# VH and VL contacts on the SseB N-terminal domain protein from *Kibdelosporangium*

The most distinctive residue of this site was an arginine, exposed on the loop that follows a helix and reached mainly by the light chain. The target was an SseB protein N-terminal domain-containing protein from *Kibdelosporangium*, and the binder was an antibody Fv, a paired VH and VL. Every structure and every binding outcome on this page was inferred by computation; nothing was measured.

Target sequence: MVAAFRRATVYAERHDTAIPMRDYPAGQGLWLPVYSSLAEMARSLGRECAFFSLSGADLLDDLVPCLTRAHGRIIAVMLDPDSAHAMAFPPVRGIVPDDIAVSGGGR

Starting VH and VL: VH: EVKLEESGGGLVQPGGSMKLSCAASGFSFKRLIVDWVRQSPEKGLEWVAEIQLVLGLEAIHYAESVKGRFTVSRDDSKSSVYLQMNSLRAEDTGIYYCSGQGLEYWGQGTLVTVSA VL: QVVLTQSPGIMSASPGEKVTITCSASSSVDFMYWFQQKPGTSPKLWIYSTSNLASGVPARFRGSGSGTSYSLTISRMEAEDAATYYCQQVDDYTITFGGGTKLEIK

Co-folded model of the target and the binder:
Amino acid sequence: MVAAFRRATVYAERHDTAIPMRDYPAGQGLWLPVYSSLAEMARSLGRECAFFSLSGADLLDDLVPCLTRAHGRIIAVMLDPDSAHAMAFPPVRGIVPDDIAVSGGGR
Amino acid sequence: EVKLEESGGGLVQPGGSMKLSCAASGFSFKRLIVDWVRQSPEKGLEWVAEIQLVLGLEAIHYAESVKGRFTVSRDDSKSSVYLQMNSLRAEDTGIYYCSGQGLEYWGQGTLVTVSA
Amino acid sequence: QVVLTQSPGIMSASPGEKVTITCSASSSVDFMYWFQQKPGTSPKLWIYSTSNLASGVPARFRGSGSGTSYSLTISRMEAEDAATYYCQQVDDYTITFGGGTKLEIK
Repeated sequence: MVAAFRRATVYAERHDTAIPMRDYPAGQGLWLPVYSSLAEMARSLGRECAFFSLSGADLLDDLVPCLTRAHGRIIAVMLDPDSAHAMAFPPVRGIVPDDIAVSGGGR
Repeated sequence: EVKLEESGGGLVQPGGSMKLSCAASGFSFKRLIVDWVRQSPEKGLEWVAEIQLVLGLEAIHYAESVKGRFTVSRDDSKSSVYLQMNSLRAEDTGIYYCSGQGLEYWGQGTLVTVSA
Repeated sequence: QVVLTQSPGIMSASPGEKVTITCSASSSVDFMYWFQQKPGTSPKLWIYSTSNLASGVPARFRGSGSGTSYSLTISRMEAEDAATYYCQQVDDYTITFGGGTKLEIK
């Protein structure tokens, strides 16, 4: 699943220079929603938005590390949230670079 | 190899202005993250400002103590980041470092002294 | 903003002694960073993301903790470890440092 995701193009919402993320309950971390298509994004958000696209590899290797550093929070990627095929990519070894991976705790 | 070099420090009177430069080389074109951090005996290490350019997205943030007085900018053609400091106060005295890629790389520092 | 309180402020250790430096956060954080600084030099990233050693850092160093309580441990003190150590965190783009712990060799 990770290898296929890394090769795929995904879409993310952008608000000026900010990338909207959802709080995990009780402030335990953040979820970065990404979408497999613009149709999935439109269905999930229910509104128009500015967006950008990137490879799953660029997301996991570059964007997530930068957001983690900027927010100081554990960040997991959620593909196609609010759908029956939603998938999470937790920030663990084998998914994100080791320098920001959390030790296999809890997720 | 990532390298950072600060310059532009010196003596300035309260209320004056000064511009610091950070020459930065060896950074990936996909991301540039530069932080200004200052150090003094009274306050220790104190973060000042950050400029982040990642996948074409730029963000600039300031410590509350310098907001409205300091401005970060960049000049990609010179591989440089700048800190424009205005309305300087005695408490702005310290060694100013530029630090790269999330405080991973540090320059040697440049001394700023704000004194009458 | 998150205030980091380091303890102790100054300590001495003999060669071979176990050293523990603590960092307490005023509210919960997900990650802690540690820096080593020797006189006349810039800070060096020493431990990142709570428990990972930066490149070139000896294996005798360990970082640990979660929530509001973090520590840096040296299993066996060596003379070259004498330095000041700072903890650091980020909360929503705002970076704060601890006040530092000066570690001296006896």

Residues are numbered sequentially along each chain. The arginine is target Arg73. In the starting model, VL Asp30 formed a salt bridge with it, and VL Phe31 packed against it and its neighbours Thr68, Gly72 and Ile74. On the helix before that loop, VL Tyr93 packed on target Ala70 and His71. VH covered the other side: Lys30 and Arg31 paired with the acidic residues Asp58 and Asp62, Glu50 paired with Arg69, and Leu57 packed on Ile19 and Phe52. Each trial below changed one or two residues of the best design so far.

## Ala70, His71 and the middle of the site

Trial 1 combined VH Asp35Ala and VL Tyr93Gly. Regarding the target, this variant was predicted to be a worse binder than the best design so far, which was kept. Asp35, in CDR-H1, had only grazed target Arg69. Tyr93, in CDR-L3, had packed its side chain on Ala70 and His71 while its backbone hydrogen-bonded with that of Ala70. Neither new residue was placed confidently enough to read its contacts. Glycine has no side chain to replace the tyrosine ring, which probably mattered, but the pair leaves the two effects unseparated.

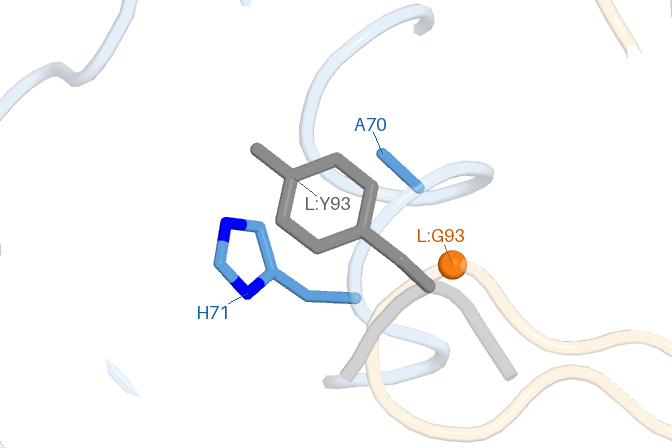
VL Tyr93Gly beside target Ala70 and His71, with the old side chain in gray, the new residue in orange and the target in blue. Throughout, dashed lines are the polar contacts of just the one model drawn; the text follows the consensus of the predictions, so the two can differ.

Trial 2 combined VH Asp35Phe and VH Gln52Tyr. The predicted effect was strongly unfavorable for binding, and the pair was dropped. Asp35 had lightly touched target Arg69, and Gln52, in CDR-H2, had lightly touched Cys66 and Ala70. Both replacements were bulky aromatics, and the model could not settle either one. Crowding in the middle of the site is a plausible reason, though the trial does not show which substitution was responsible.

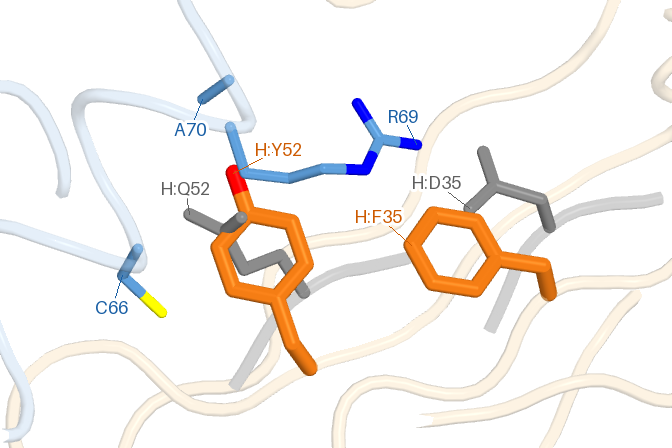
VH Asp35Phe and VH Gln52Tyr near target Cys66, Arg69 and Ala70.

Trial 3 combined VH Leu103Ile and VL Ile95Thr. Carrying both, the binder was expected to form an interaction that matched that of the best design so far, so the design stayed unchanged. Leu103 in CDR-H3 and Ile95 in CDR-L3 had no steady contact with the target, and neither did their replacements. Elsewhere, VL Asp92 gained a hydrogen bond to target His71, while VH Lys30 lost its salt bridge with Asp62. The absence of direct contact probably explains the small effect.

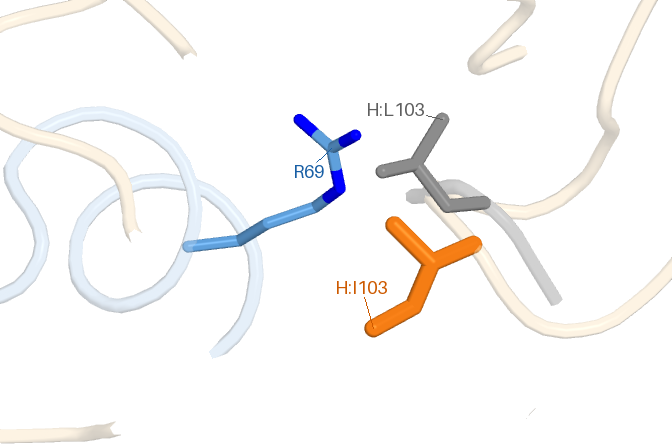
VH Leu103Ile near target Arg69.

Trial 4 combined VL Tyr93Ile and VL Ile95Asp. Set against the best design so far, the computed advantage lay heavily with the latter, and the variant was not carried forward. The tyrosine's packing on target Ala70 and His71 was replaced by an isoleucine with no dependable position, and the new Asp95 was just as uncertain. Isoleucine is greasy but lacks the aromatic ring, which may have cost contact. The added charge at position 95 could also have contributed.

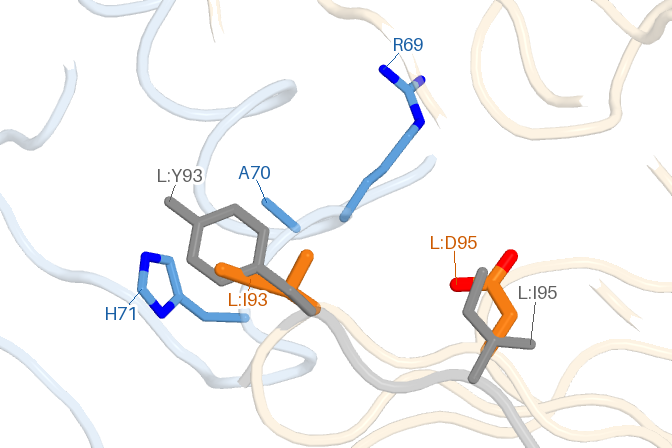
VL Tyr93Ile and VL Ile95Asp near target Arg69, Ala70 and His71.

## The arginines, Arg69 and Arg73

Trial 5 tested VL Asp91Arg alone. With it, the binder appeared in the model to hold the target just as tightly, and the best design so far was retained. Asp91, in CDR-L3, had only brushed target His71. Arg91 packed along target Arg73 but also brought a second positive charge close to it. The extra packing and the charge repulsion may roughly have cancelled. At a distance, VH Gln52 gained packing on Cys66 as VH Arg31 lost it.

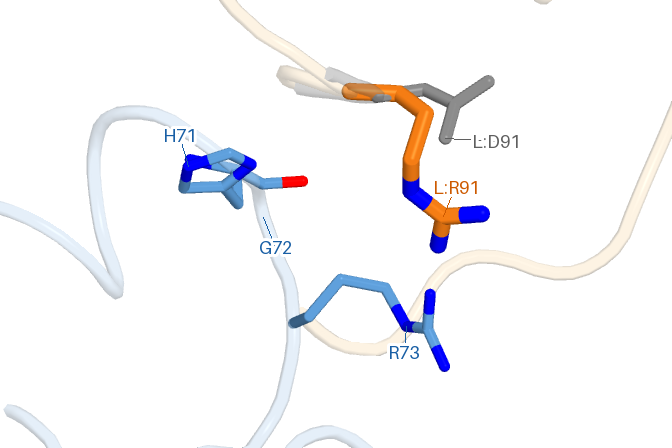
VL Asp91Arg near target His71, Gly72 and Arg73.

Trial 6 tested VH Glu50Trp. The computed verdict was neutral, and the substitution was not adopted. Glu50, in CDR-H2, had made a salt bridge with target Arg69; Trp50 packed on Ala70 instead. VH Lys30 also lost its salt bridges with Asp58 and Asp62, and VH Arg31 its packing on Cys66, while VL Asp92 gained a hydrogen bond to His71. The broad hydrophobic surface of tryptophan may have compensated for the lost charge pairing.

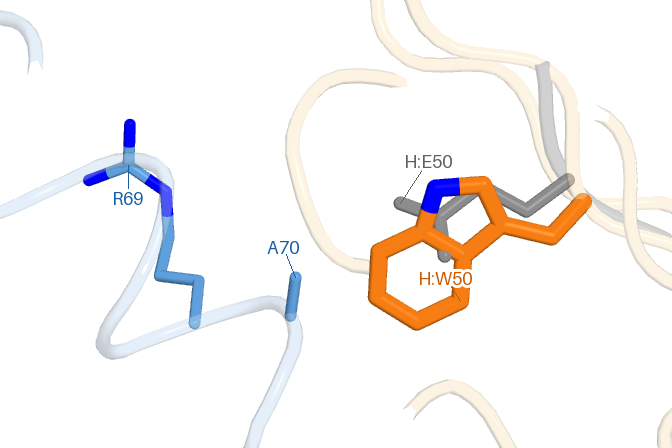
VH Glu50Trp near target Arg69 and Ala70.

Trial 7 combined VH Ser28Thr and VL Asp30Tyr. Regarding the target, this variant was predicted to be as good a binder as the best design so far, which remained in place. Position 28, in CDR-H1, had no steady contact before or after. In CDR-L1, Asp30 had made a salt bridge with target Arg73 and a side-chain hydrogen bond to the backbone of Ile74; Tyr30 kept only packing on Ile74. The aromatic ring may have made up for part of the loss, and VH Leu55 also gained packing on Asp58.

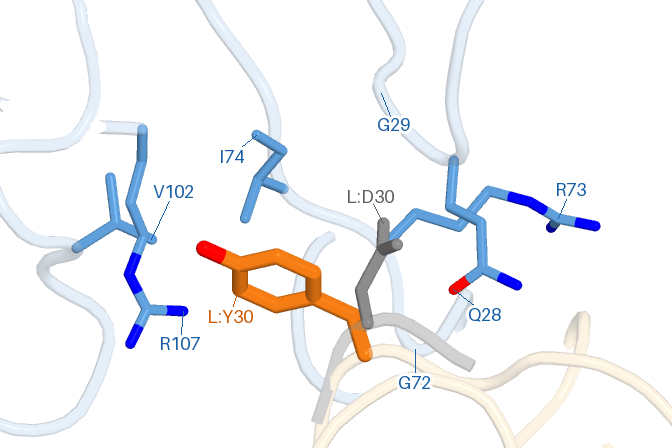
VL Asp30Tyr near target Gln28, Gly29, Gly72, Arg73, Ile74, Val102 and Arg107.

## From Ala70 to the Phe52 edge

Trial 8 tested VL Val90Thr. The predicted effect was favorable for binding by a plain margin, and Thr90 was carried forward in the new best design. Val90, in CDR-L3, had packed on target Ala70; Thr90 packed on both Ala70 and Arg69. Threonine is close to valine in size but more polar, which may suit a place beside an arginine. In VH, Val54 gained packing on Asp62 and Leu55 on Asp58, while Leu57 lost its contact with Ile19.

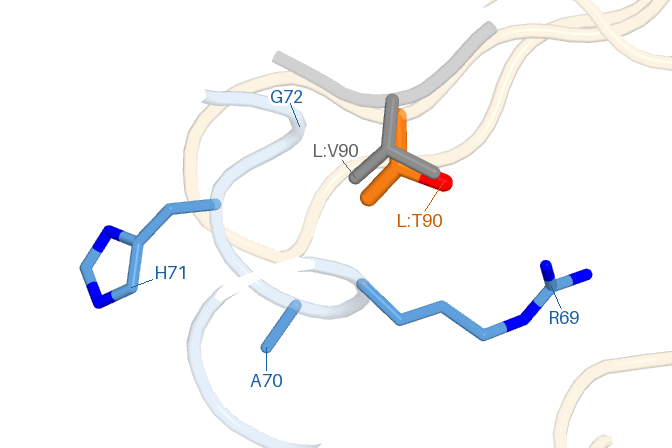
VL Val90Thr near target Arg69, Ala70, His71 and Gly72.

Trial 9 combined VL Asp30Tyr and VL Asp91Asn. Carrying both, the binder was modelled as forming an interaction equal to that of the best design so far, and neither substitution was kept. As before, Tyr30 gave up the salt bridge with target Arg73 and packed on Ile74. Asn91, like Asp91, merely skimmed Ala70 and His71. Aromatic packing may again have offset the missing charge at position 30.

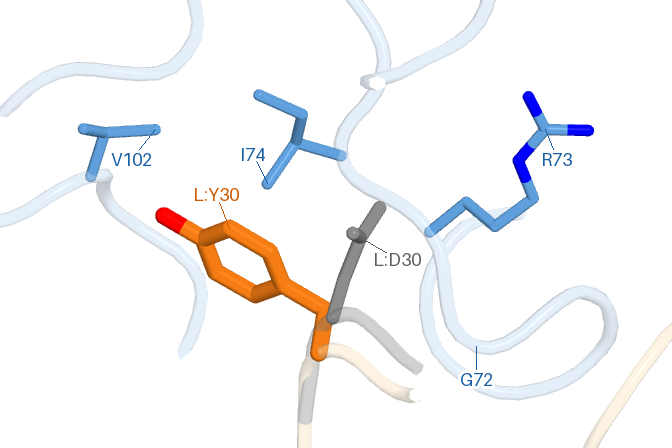
VL Asp30Tyr near target Gly72, Arg73, Ile74 and Val102.

Trial 10 combined VH Leu57Phe and VL Tyr48Lys. Compared with the best design so far, the prediction was a tie, and the pair was set aside. In CDR-H2, Leu57 had packed on target Phe52; Phe57 did so too and added Arg14. In the VL framework, Tyr48 had packed on Asp99, and Lys48 formed a salt bridge with it. Both replacements suited their neighbours chemically, which may be why little changed overall. VL Asn52 also gained a side-chain hydrogen bond to the backbone of Asp99, while VH Val54 lost its packing on Asp62.

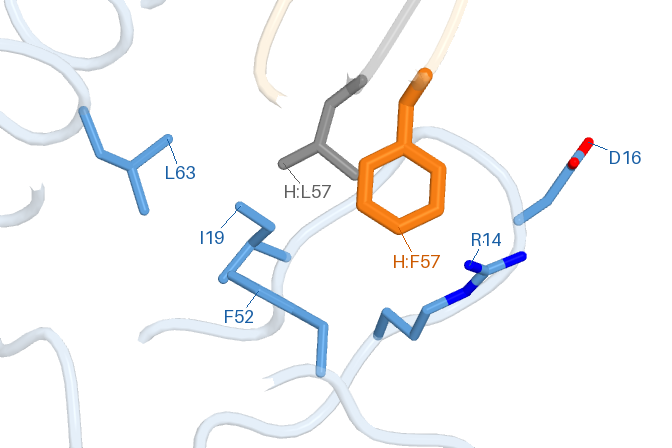
VH Leu57Phe near target Arg14, Asp16, Ile19, Phe52 and Leu63.

Trial 11 combined VL Thr90Asn and VL Tyr93Gly. With this pair, the binder appeared in the prediction to hold the target far less tightly, and the best design so far was kept. Thr90 had packed on target Arg69 and Ala70, and Tyr93 on Ala70 and His71. Neither replacement had a reliable modelled position. Loss of the tyrosine ring is again a likely factor, but Asn90 changed at the same time.

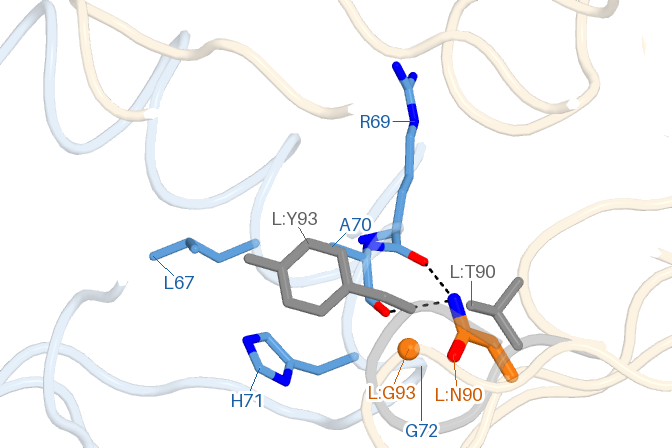
VL Thr90Asn and VL Tyr93Gly near target Leu67, Arg69, Ala70, His71 and Gly72.

Trial 12 combined VH Gln52Leu and VL Thr90Ser. The predicted verdict was neutral, and the best design so far stood. Leu52 had only slight contact with target Arg69 and Ala70, much as Gln52 had with Cys66 and Ala70. Ser90 exchanged threonine's packing for a side-chain hydrogen bond to the backbone of Arg69. Serine is smaller but keeps the hydroxyl group, so one kind of contact may have replaced another. VH Leu57 regained packing on Ile19, and VH Val54 lost its contact with Asp62.

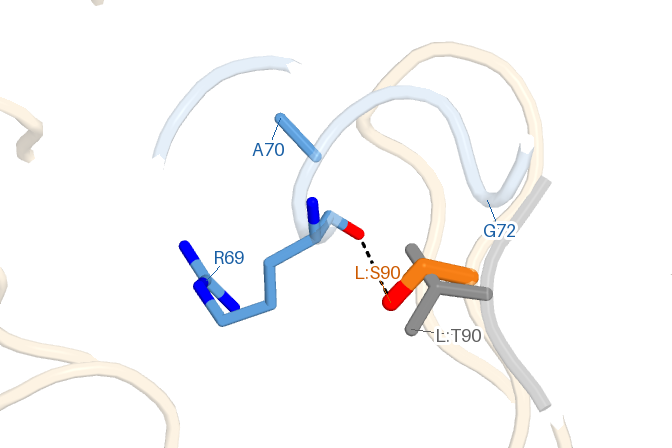
VL Thr90Ser near target Arg69, Ala70 and Gly72.

## The loops and strand around the helix

Trial 13 combined VH Gln52Met and VL Asp30Gln. Regarding the target, this variant was predicted to be a plainly better binder than the best design so far, and both substitutions were carried forward. Met52 touched target Cys66 and Ala70 as lightly as Gln52 had. Gln30 gave up aspartate's salt bridge with Arg73 but packed on that residue, and its side chain hydrogen-bonded to the backbones of Gln28 and Ile74. VL Asp92 took up a salt bridge with Arg73. Glutamine's longer, uncharged polar side chain may have helped, though the pair does not isolate it.

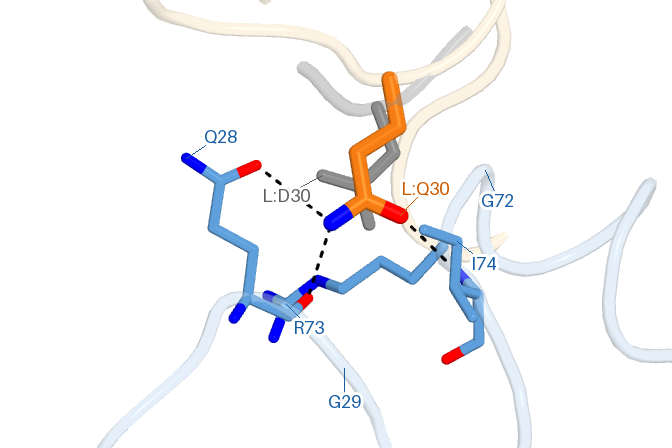
VL Asp30Gln near target Gln28, Gly29, Gly72, Arg73 and Ile74.

Trial 14 tested VH Leu57Ala. The predicted effect was strongly unfavorable for binding, and Leu57 was retained. Leu57 had packed on target Ile19 and Phe52, whereas Ala57 only glanced against Arg14. Alanine is probably too small to cover this hydrophobic patch. Because the substitution was made alone, the predicted loss belongs to this position.

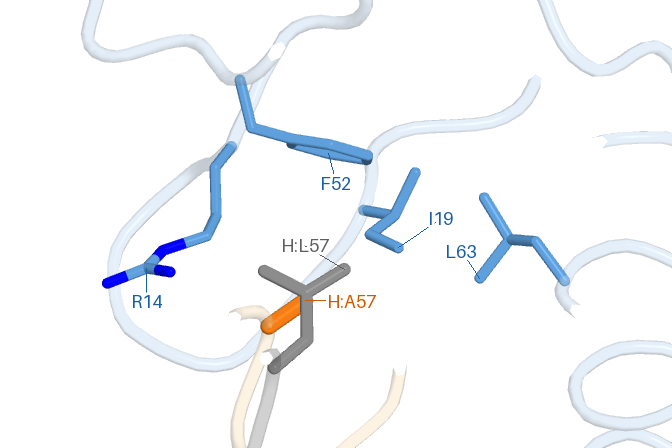
VH Leu57Ala near target Arg14, Ile19, Phe52 and Leu63.

Trial 15 combined VH Ile33Val and VL Phe31Trp. Carrying both, the binder was predicted to form a much weaker interaction than the best design so far, and neither was adopted. Val33, in CDR-H1, kept a faint contact with target Cys66 but lost the one with Arg69. Trp31, in CDR-L1, still packed on Thr68, Gly72, Arg73 and Ile74. Nearby, VL Gln30 lost its packing on Arg73 and its hydrogen bond to the backbone of Ile74, and VL Asp92 lost its salt bridge with Arg73. The larger tryptophan may have disturbed these neighbours, but the contacts do not settle the cause.

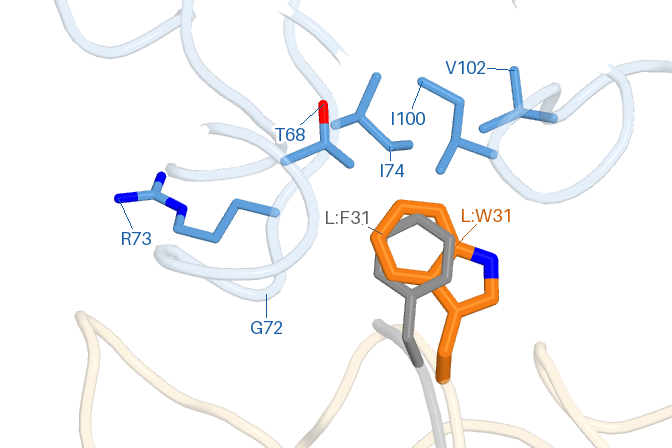
VL Phe31Trp near target Thr68, Gly72, Arg73, Ile74, Ile100 and Val102.

Trial 16 combined VH Phe29Ser and VL Asp91Arg. Against the best design so far, the computed advantage went plainly to the variant, and both substitutions were carried forward. Position 29, in CDR-H1, had no steady target contact before or after. Arg91 packed on target Arg73, where Asp91 had made only passing contact, but VL Asp92 lost its salt bridge with that arginine. The contacts do not fully explain the gain, and Asp91Arg alone had been neutral in the starting design.

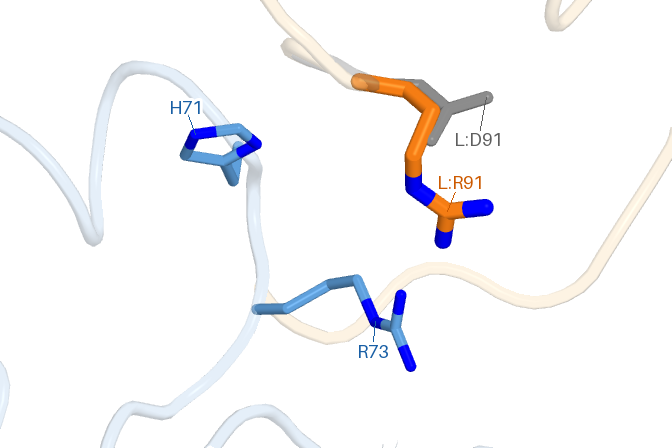
VL Asp91Arg near target His71 and Arg73.

Trial 17 tested VL Tyr93Gly alone. With it, the binder was predicted to hold the target far less tightly, so Tyr93 stayed. Gly93 kept its backbone hydrogen bond with target Ala70 but lost the side chain that had packed on Ala70 and His71. The neighbouring VL Asp92 also lost its backbone hydrogen bond with Ala70. Missing ring contact is the likeliest reason, since VH Met52 and VL Gln30 gained packing without rescuing the prediction.

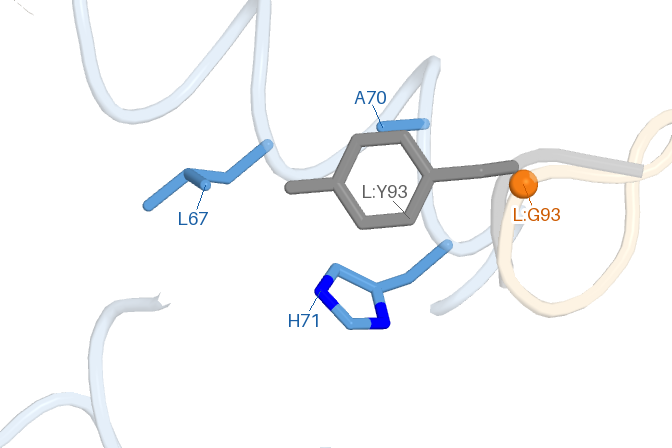
VL Tyr93Gly near target Leu67, Ala70 and His71.

## The finished interface

The overall best was the design left by trial 16, with VH Phe29Ser and Gln52Met and VL Asp30Gln, Val90Thr and Asp91Arg. It was predicted to bind far better than the starting design, although confidence in its modelled interface was only moderate.

Final VH and VL: VH: EVKLEESGGGLVQPGGSMKLSCAASGFSSKRLIVDWVRQSPEKGLEWVAEIMLVLGLEAIHYAESVKGRFTVSRDDSKSSVYLQMNSLRAEDTGIYYCSGQGLEYWGQGTLVTVSA VL: QVVLTQSPGIMSASPGEKVTITCSASSSVQFMYWFQQKPGTSPKLWIYSTSNLASGVPARFRGSGSGTSYSLTISRMEAEDAATYYCQQTRDYTITFGGGTKLEIK

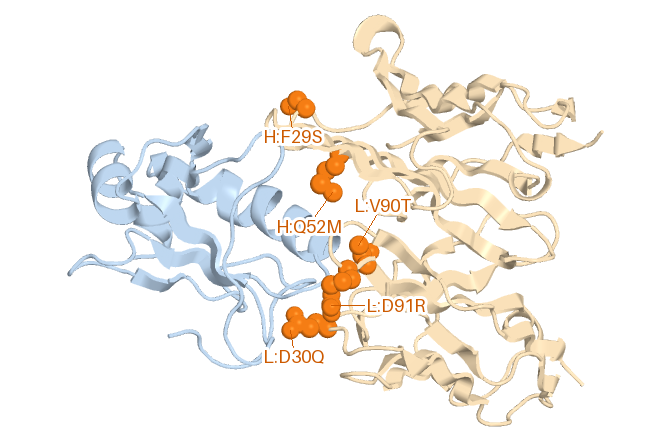
The whole final complex, with the target in pale blue, the binder in pale orange and the side chains that differ from the start as orange spheres.

## What this target wants from a binder

The predictions favor a large hydrophobic side chain at VH 57, facing target Phe52. Leucine served well, phenylalanine was tolerated alongside another change, and alanine was costly. They also favor tyrosine at VL 93 against Ala70 and His71. Glycine there was costly even by itself, and isoleucine fared badly in a pair.

At VL 90, a small side chain with a hydroxyl group suited the surface beside Arg69 and Ala70; threonine improved on valine by itself. Around Arg73, VL 30 accepted several side chains. Glutamine came with a predicted gain, but only together with VH Gln52Met. Arginine at VL 91 was neutral alone and part of a gain later, so its value remains uncertain.

VH Lys30 and Arg31 faced the acidic residues Asp58 and Asp62, where positive charge makes chemical sense, though neither was ever substituted. The salt bridge from VH Glu50 to Arg69 appeared dispensable. The predictions advise against stripping the side chain from VL 93 or shrinking VH 57. They also urge caution with changes at VH Asp35 and VL Phe31, which appeared only in pairs that lost ground.